# A minibinder against a ParB/Sulfiredoxin domain-containing protein

The target was a bacterial ParB/Sulfiredoxin domain-containing protein, and the starting design was a helical minibinder of 67 residues.

Target sequence: MIEEIENIKYGNLETAMEYCKRNRTEEWIQQFLRCDGHNVALADGLLIEERFYTGIVQFDITLLHNIKEGAPEYLSKKDDIDYFFSIVDEMVESTAYWNPPPLIIEFRSDNGFYVCDGRHRLEMFRQKNVKAIPAIVWTTGKDDYEKLKEIIKC

Starting design: SRRGRALTAIKEQLEDYVRFARQRGEDLDDEEDRREILRRILEEHGVDVSEEEREELLEMMEEFVQN

Folding the sequences together gives this model.
């Protein structure tokens, strides 16, 4: 029996869950962002100093109330906005055979929640009226991590 | 297209590039430094952009610096 290697090596929920079970959450984040996620800026940024990571949580999407629906506001050209939604549409279709990886969300006690990676997935879940979404949340510093645990019961 | 995907990826990552450059202590108030950072980003992604596209990216970057 030949075990299939999916076309998205890290960019799926099952692989993220397996790494997190083995306490390799940061490793999964780094591999995903560099390989399948194509978000080297975030991958490098996370390594600047110590970060504290949850495992995968079912994140209350209403905690992201400060992020408006639709395309990011800094995309002003129609072609950029259309492209954003074309990716969302592809993603919606792909969920028939693929479980998207968890979103990567920052928590800061002075700023709340920020989606570092997963804006297309966030829009897809909003379109599907999904209220709890798989995410990994990170903080800088243990104080913010303790505050985070009070908010999201992790 | 490959070029269009690369340009979009850069736009989506600019806020992170700015924010983490500031955490590393880089001076993003200097226009020359912002241009050099953008040059490195474009090189990393293998993208050659028009002057109009470059100025748009610099403008987006500047807005993130101001926020």
């Amino acid at each position: 029996m030949i075990e299939e290697i999916e076309n998205i090596k890290y960019g799926n929920l099952e692989t993220a869950m397996e790494y997190c079970k083995r306490n390799r959450t940061e490793e999964w984040i780094q591999q995903f962002l560099r390989c399948d996620g194509h978000n080297v800026a975030l991958a490098d940024g996370l390594l600047i100093e110590e970060r504290f990571y949850t495992g995968i949580v079912q994140f209350d999407i209403t905690l992201l109330h400060n992020i408006k629906e639709g395309a990011p506001e800094y995309l002003s050209k129609k072609d950029d906005i259309d492209y954003f939604f074309s990716i969302v549409d592809e993603m919606v279709e792909s969920t028939a055979y693929w479980n998207p990886p968890p979103l990567i969300i920052e928590f800061r006690s002075d700023n709340g929640f920020y989606v570092c990676d997963g804006r297309h997935r966030l829009e897809m879940f909003r379109q599907k009226n999904v209220k709890a979404i798989p995410a990994i949340v990170w903080t800088t510093g243990k104080d913010d991590y303790e505050k985070l645990k009070e908010i999201i019961k992790c | 297209s490959r070029r269009g995907r690369a340009l979009t990826a850069i736009k989506e990552q600019l806020e992170d590039y700015v924010r983490f450059a500031r955490q590393r202590g880089e001076d993003l108030d200097d226009e020359e430094d912002r241009r050099e950072i953008l040059r490195r980003i474009l090189e990393e992604h293998g993208v050659d952009v028009s002057e109009e596209e470059r100025e748009e990216l610099l403008e987006m970057m500047e807005e993130f610096v101001q926020n």

The binder met the target mainly through helix 1. Near the start of that helix, T8 rested on target Y83, and K11 lay against target L75 while forming a salt bridge with target D80. Further along, binder E12, Q13 and E15 hydrogen-bonded to the target's H120, H38 backbone and Y114, respectively, and binder R19 paired with target E106. Binder Y17, F20, Q23 and R24 lined the target helix that carries A41, L42, G45 and I48.

Helix 2 brought binder E44 near target D44. From helix 3, binder E56 paired with target K77, while binder M60 and F64 leaned on target Y74.

All structures and binding changes described here were computed, and none was measured in the lab. Each candidate was made from the working design, meaning the best sequence up to that point.

1. F20->I greatly weakened predicted binding to the target. In helix 1, the binder's phenylalanine had lain across target L42, G45 and I48, whereas with isoleucine the binder could not be placed reliably at all. A glycine leaves a hollow in a helix surface, and a flat ring probably covered this one better than a shorter, branched side chain could. The replacement was dropped.

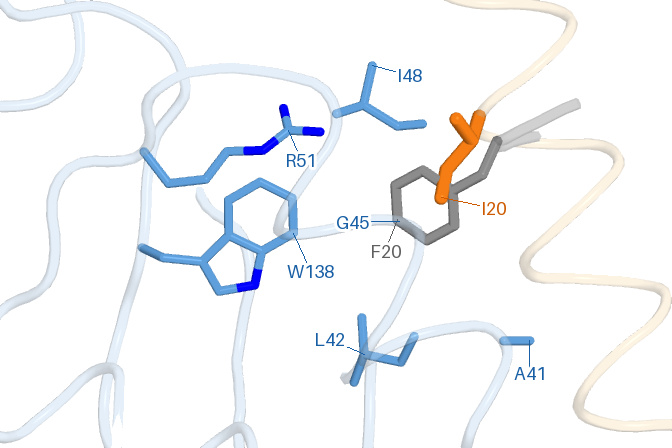
F20->I laid onto the earlier design's pose, with the old side chain in gray, the new one in orange and target residues including L42, G45 and I48 in blue. These views use one predicted model apiece and draw its polar contacts as dashes; the discussion ignores those that don't recur across predictions.

2. F20->T was predicted to be highly unfavorable for binding. Again no dependable arrangement of the complex emerged, so there were no new contacts to inspect. Threonine is small and partly polar, which presumably made it a poor cover for the nonpolar patch at target L42, G45 and I48. The binder kept F20.

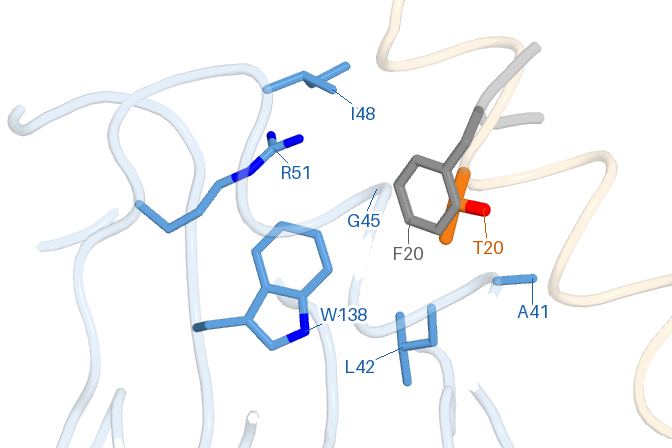
F20->T, shown with target A41, L42, G45, I48, R51 and W138.

3. With E44->K, the binder was predicted to hold the target more firmly. The glutamate in helix 2 had put a negative charge beside target D44, and lysine turned that likely repulsion into a salt bridge. Elsewhere, binder Q13 gained a hydrogen bond to the backbone of target V40, and binder K11 lost its packing against target D80. The charge reversal seemed the simplest explanation, and this candidate became the working design.

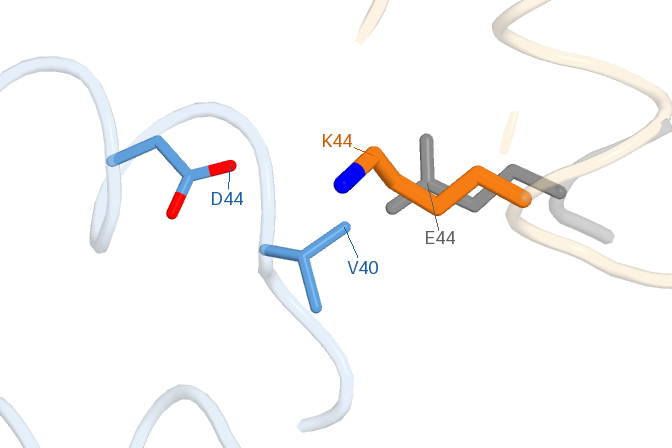
E44->K on the binder, beside target V40 and D44.

4. After T8->S, the modelled interaction was essentially undisturbed. Serine touched target Y83 as threonine had, suggesting that threonine's extra methyl group added little at this spot in helix 1. The working design was left as it was.

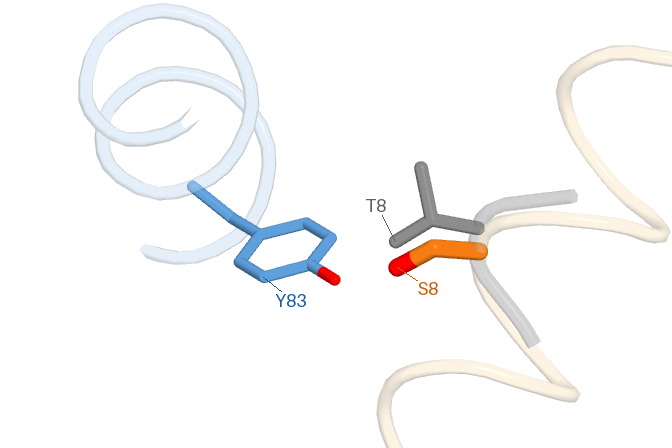
T8->S, next to target Y83.

5. The sequence containing Q13->T was expected to bind the target more loosely. Glutamine had hydrogen-bonded to the backbone of target H38, V40 and A41 and lain against target N39 and A41, but threonine only grazed A41. Neighboring contacts shifted too: binder D16 traded its hydrogen bond with target Y114 for contact with target A41 and L42, and binder Y17 came away from A41. Threonine was probably too short for this site, and Q13 stayed.

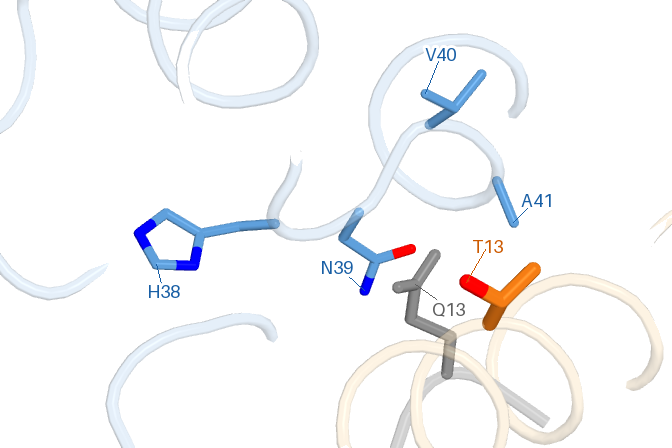
Q13->T, with target H38, N39, V40 and A41.

6. M60->A weakened computed binding. Methionine had reached from helix 3 to the ring of target Y74, while alanine made no lasting contact with the target. Hydrogen bonds from binder Q13 to target V40 and from binder D16 to target Y114 also disappeared. A long nonpolar side chain here may have helped to steady the whole binder, and M60 was retained.

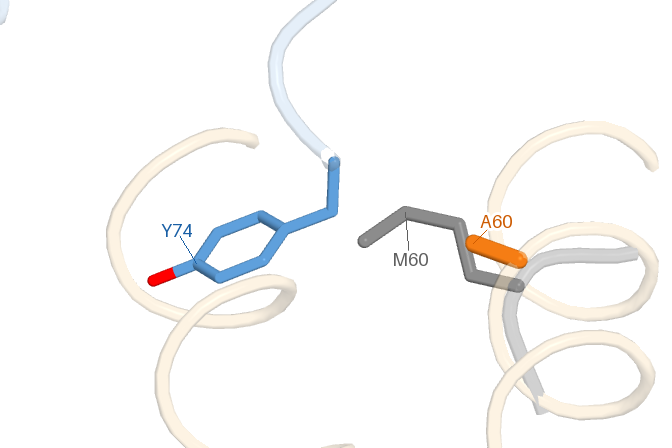
M60->A, shown with target Y74.

7. R19->H was unfavorable for predicted binding. Arginine had formed a salt bridge with target E106 and rested on target Y114, whereas histidine merely brushed target E106 and R108. Being shorter and mostly uncharged, it apparently could not engage the glutamate well. New packing elsewhere, including binder F20 against target W138, did not make up the difference, and the candidate was set aside.

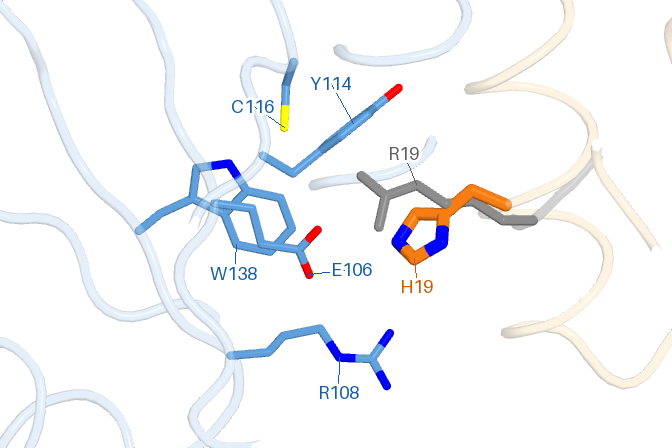
R19->H, among target residues including E106, R108 and Y114.

8. With E59->R, the modelled binder held the target about as firmly as before. Neither side chain at this helix 3 position kept up any contact with the target, which probably explained why even a charge reversal mattered so little. The replacement was not carried forward.

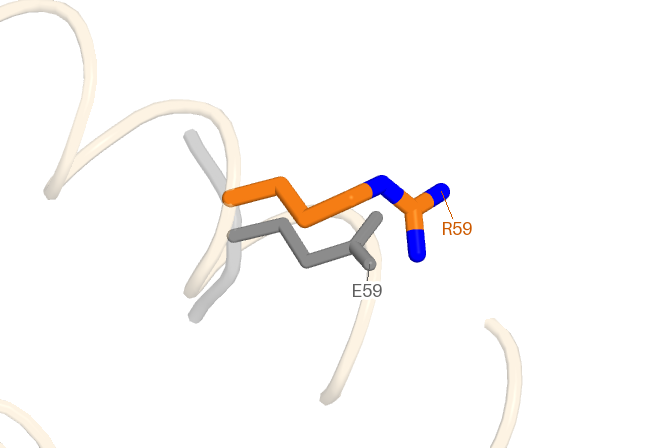
E59->R, with no target residue close enough to be drawn.

9. Due to K11->Y, the predicted interaction was undermined. The lysine's salt bridge with target D80 gave way to glancing contacts between tyrosine and target Y74, L75 and D80, and binder R19 no longer rested on target Y114. A neutral ring without a snug seat appeared to be a poor exchange for a charge pair, so K11 remained.

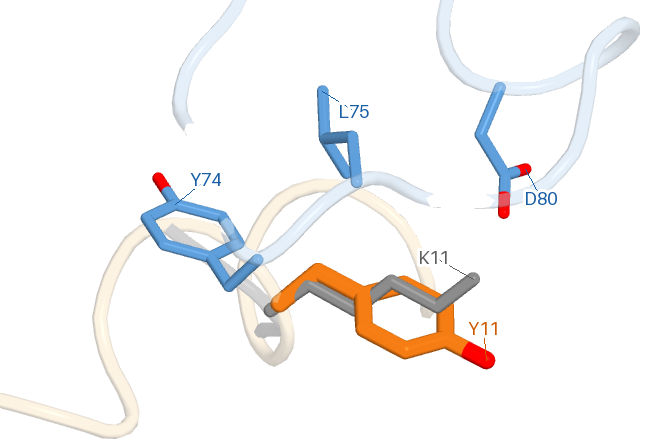
K11->Y, near target Y74, L75 and D80.

10. The sequence containing R5->L/D16->Y was computed to bind more loosely. Binder L5 lay on target Y83 much as arginine had. Binder Y16 met target L42 and C116, replacing aspartate's hydrogen bond to target Y114, and binder E15 and R19 also lost their hold on Y114. The bulky ring may have crowded those neighbors, although the effects of the two replacements could not be separated. Neither was kept.

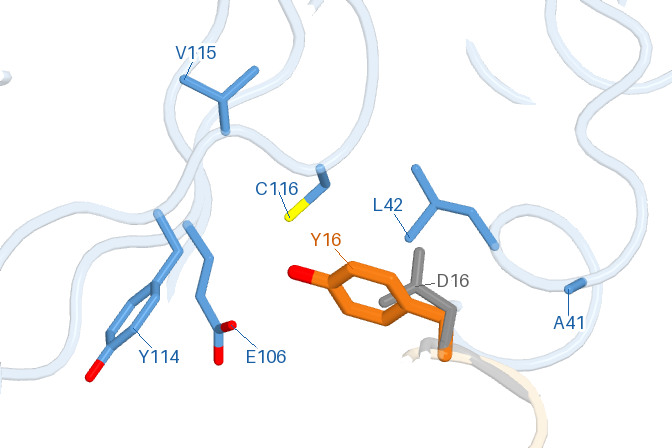
D16->Y, with target residues including L42, Y114 and C116.

11. K11->H/F20->Q sharply weakened predicted binding. The pair removed both the lysine that had bridged to target D80 and the ring that had covered target L42, G45 and I48, and the binder's position became uncertain. Earlier replacements at each site had been costly on their own, so both could have contributed. The working design was unchanged.

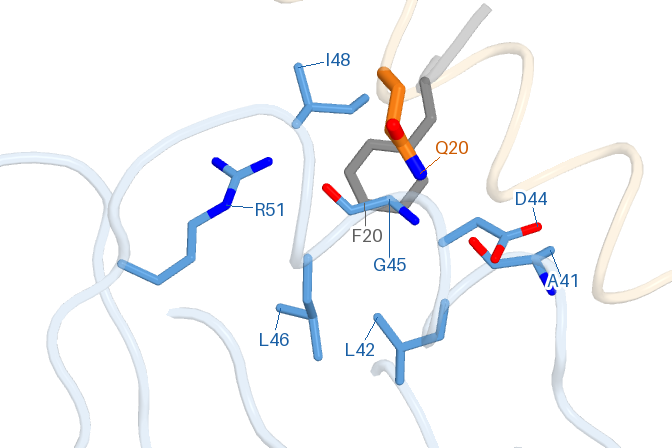
F20->Q laid onto the earlier design's pose, with target residues including L42, G45 and I48.

12. T8->Y/R19->Y was predicted to be highly favorable for binding. Where threonine had touched only target Y83, binder Y8 nestled among target L75, D80, Y83, F84, I87 and H120 and hydrogen-bonded to H120. Such a largely nonpolar pocket with a polar partner suits a ring bearing a hydroxyl. Binder Y19 gave up arginine's salt bridge and its contact with target Y114, but lay against target E106 and hydrogen-bonded to it. Binder F20 also reached target W138. This candidate alone could not divide the credit, and both tyrosines entered the working design.

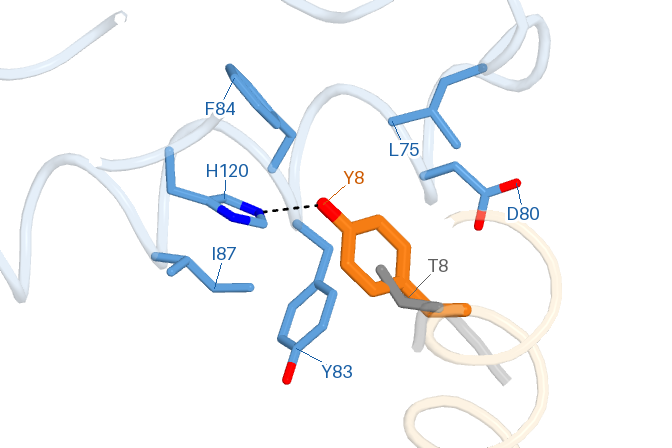
T8->Y, shown with target L75, D80, Y83, F84, I87 and H120.

13. With Y8->S, the binder was expected to hold the target less firmly. Serine kept only the contact with target Y83, losing the rest of the pocket and the hydrogen bond to target H120. Because binder Y19 was still present, this comparison isolated a contribution from Y8. It also fitted the earlier likeness of serine and threonine, as both were probably too small to reach into the pocket. Y8 stayed.

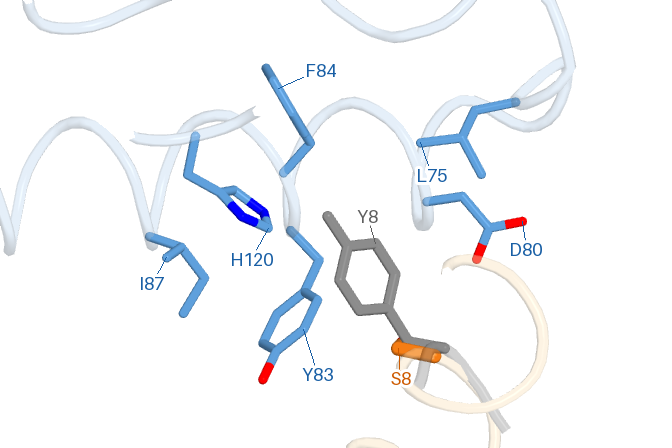
Y8->S, shown with target L75, D80, Y83, F84, I87 and H120.

14. Due to Q13->N/Q23->L, the modelled interaction was severely undermined. Binder N13 hydrogen-bonded to target N39 and the H38 backbone but lacked glutamine's contacts with target V40 and A41. Binder L23 lost the hydrogen bond to target R51 and found no stable partner. Binder R5, Y8 and Y19 also lost some packing, hinting that helix 1 sat less well along its length. Either replacement could have been responsible, and both were discarded.

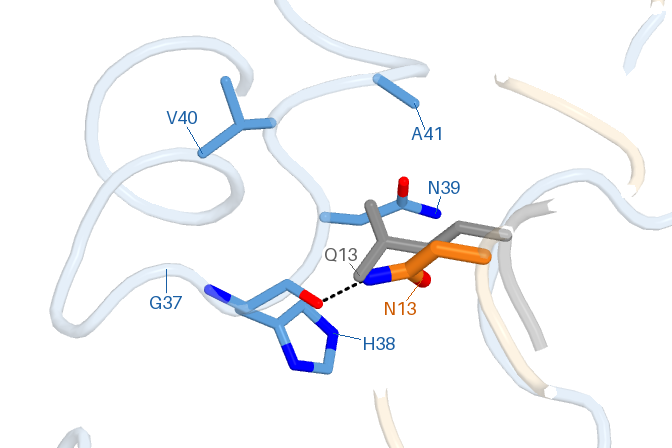
Q13->N, beside the target stretch from G37 to A41.

15. The sequence containing H45->W was predicted to bind more loosely. The histidine in helix 2 had made no persistent contact with the target, and tryptophan only skimmed target H38. These contacts did not explain the decline. The binder kept H45.

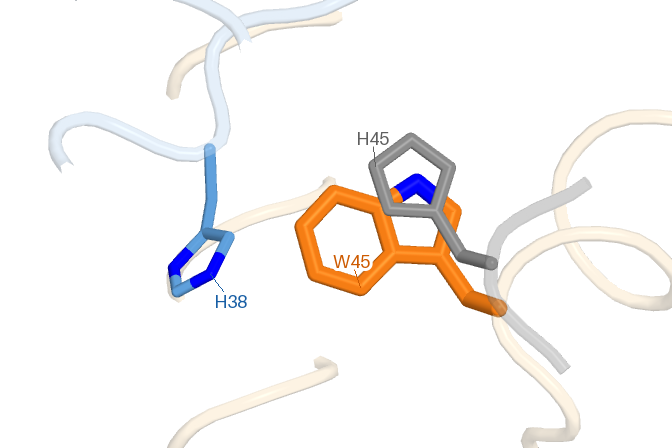
H45->W, near target H38.

16. Q13->Y/R24->Y greatly weakened computed binding. Binder Y24 rested on target I48 as arginine had. Binder Y13 lay against target H38 and N39 and bonded to the H38 backbone, but no longer engaged target V40 or A41. Binder E12 also lost its hydrogen bond to target H120, and binder E15 parted from target Y114. These changes pointed to a poorly fitting ring at position 13, without ruling out a cost at 24. Neither replacement was adopted.

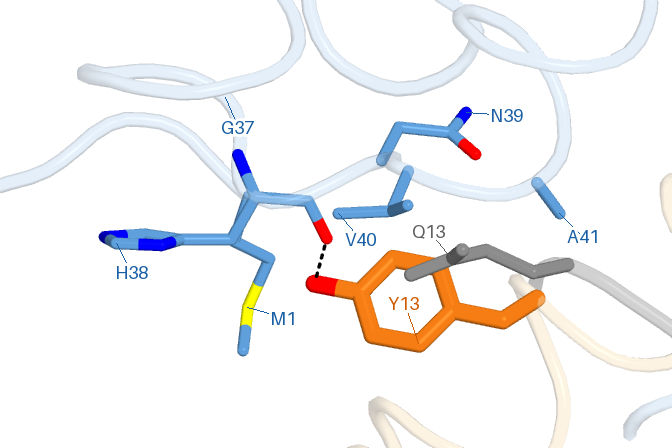
Q13->Y, with target residues including H38, N39, V40 and A41.

17. Q13->M was roughly neutral for predicted binding. Methionine preserved the packing against target N39 and A41 while giving up glutamine's hydrogen bonds to the target backbone. Set beside the threonine, asparagine and tyrosine candidates, this suggested that length and flexibility mattered more here than the bonds themselves. With no clear gain, Q13 remained.

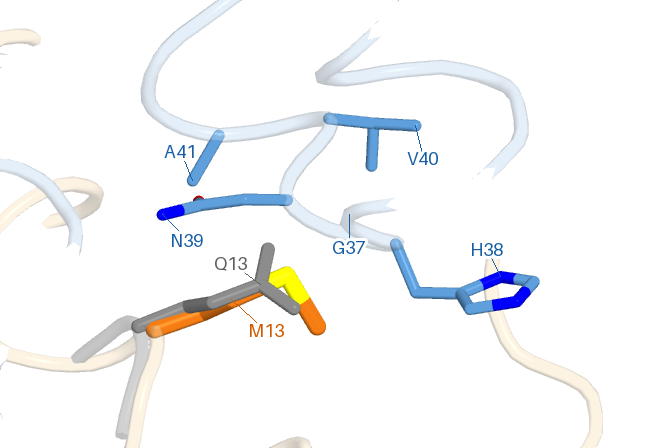
Q13->M, alongside target G37, H38, N39, V40 and A41.

18. With D16->L, the binder was predicted to hold the target more firmly. In the working design, this aspartate in the middle of helix 1 had only faint contacts with target N39, A41, L42, Y114 and C116. Leucine settled against target L42 and C116, and binder F20 gained contact with target A41. Placing a nonpolar group there probably cost less than partly burying a charge. The earlier candidate with Y16 had reached the same residues but disrupted the contact between binder E15 and target Y114, which leucine spared. L16 joined the working design.

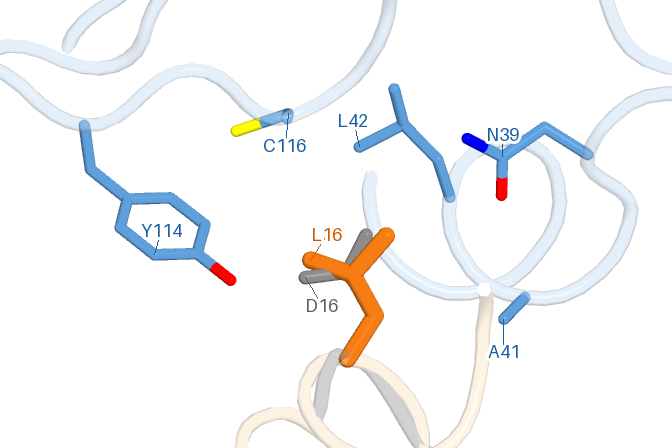
D16->L, among target N39, A41, L42, Y114 and C116.

19. After E12->R, the computed interaction was largely undisturbed. Glutamate had hydrogen-bonded to target H120, whereas arginine bonded to the backbone of target G37 and H38. One polar attachment seemingly made up for the other, and the working design kept E12.

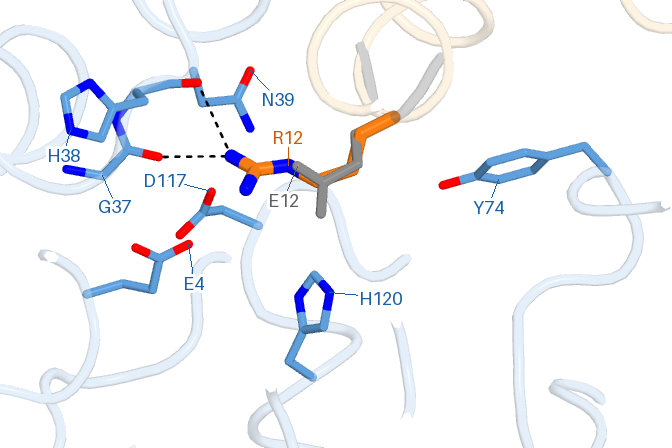
E12->R, with target residues including G37, H38 and H120.

The best design overall was candidate 18, which carried T8->Y/D16->L/R19->Y/E44->K relative to the start. Its predicted binding was far better than that of the starting design, and its interface was modelled with confidence.

Final design: SRRGRALYAIKEQLELYVYFARQRGEDLDDEEDRREILRRILEKHGVDVSEEEREELLEMMEEFVQN

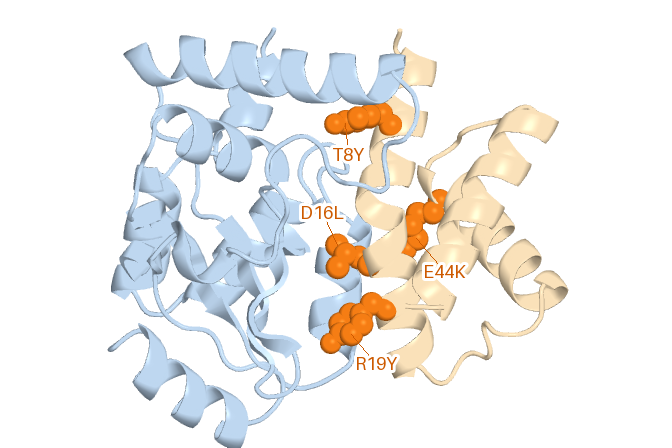
The whole final complex, with the target in pale blue, the binder in pale orange and the side chains that differ from the start as orange spheres.

Against this target, the predictions favored a binder whose first helix offered well-fitted aromatic and nonpolar side chains. These were tyrosine at position 8 for the pocket around target Y83, F84, I87 and H120, leucine at 16 for target L42 and C116, and phenylalanine at 20 for the surface around target G45. On helix 3, they favored the reach of methionine at 60, which lay with binder F64 against target Y74.

Around these, the predictions favored lysines at binder positions 11 and 44, facing target D80 and D44, and a long, flexible glutamine or methionine at 13 for target N39 and A41. Position 19 appeared to need a side chain able to engage target E106, as arginine and tyrosine did, although tyrosine was never tested there alone.

The predictions argued most strongly against losing the ring at binder position 20. They also disfavored small side chains at 8, 13 and 60, tyrosine at 11, histidine at 19, tryptophan at 45, and acidic residues at 16 and 44. Bulky rings at 13 and 16 were suspect too, though they were seen only alongside other replacements.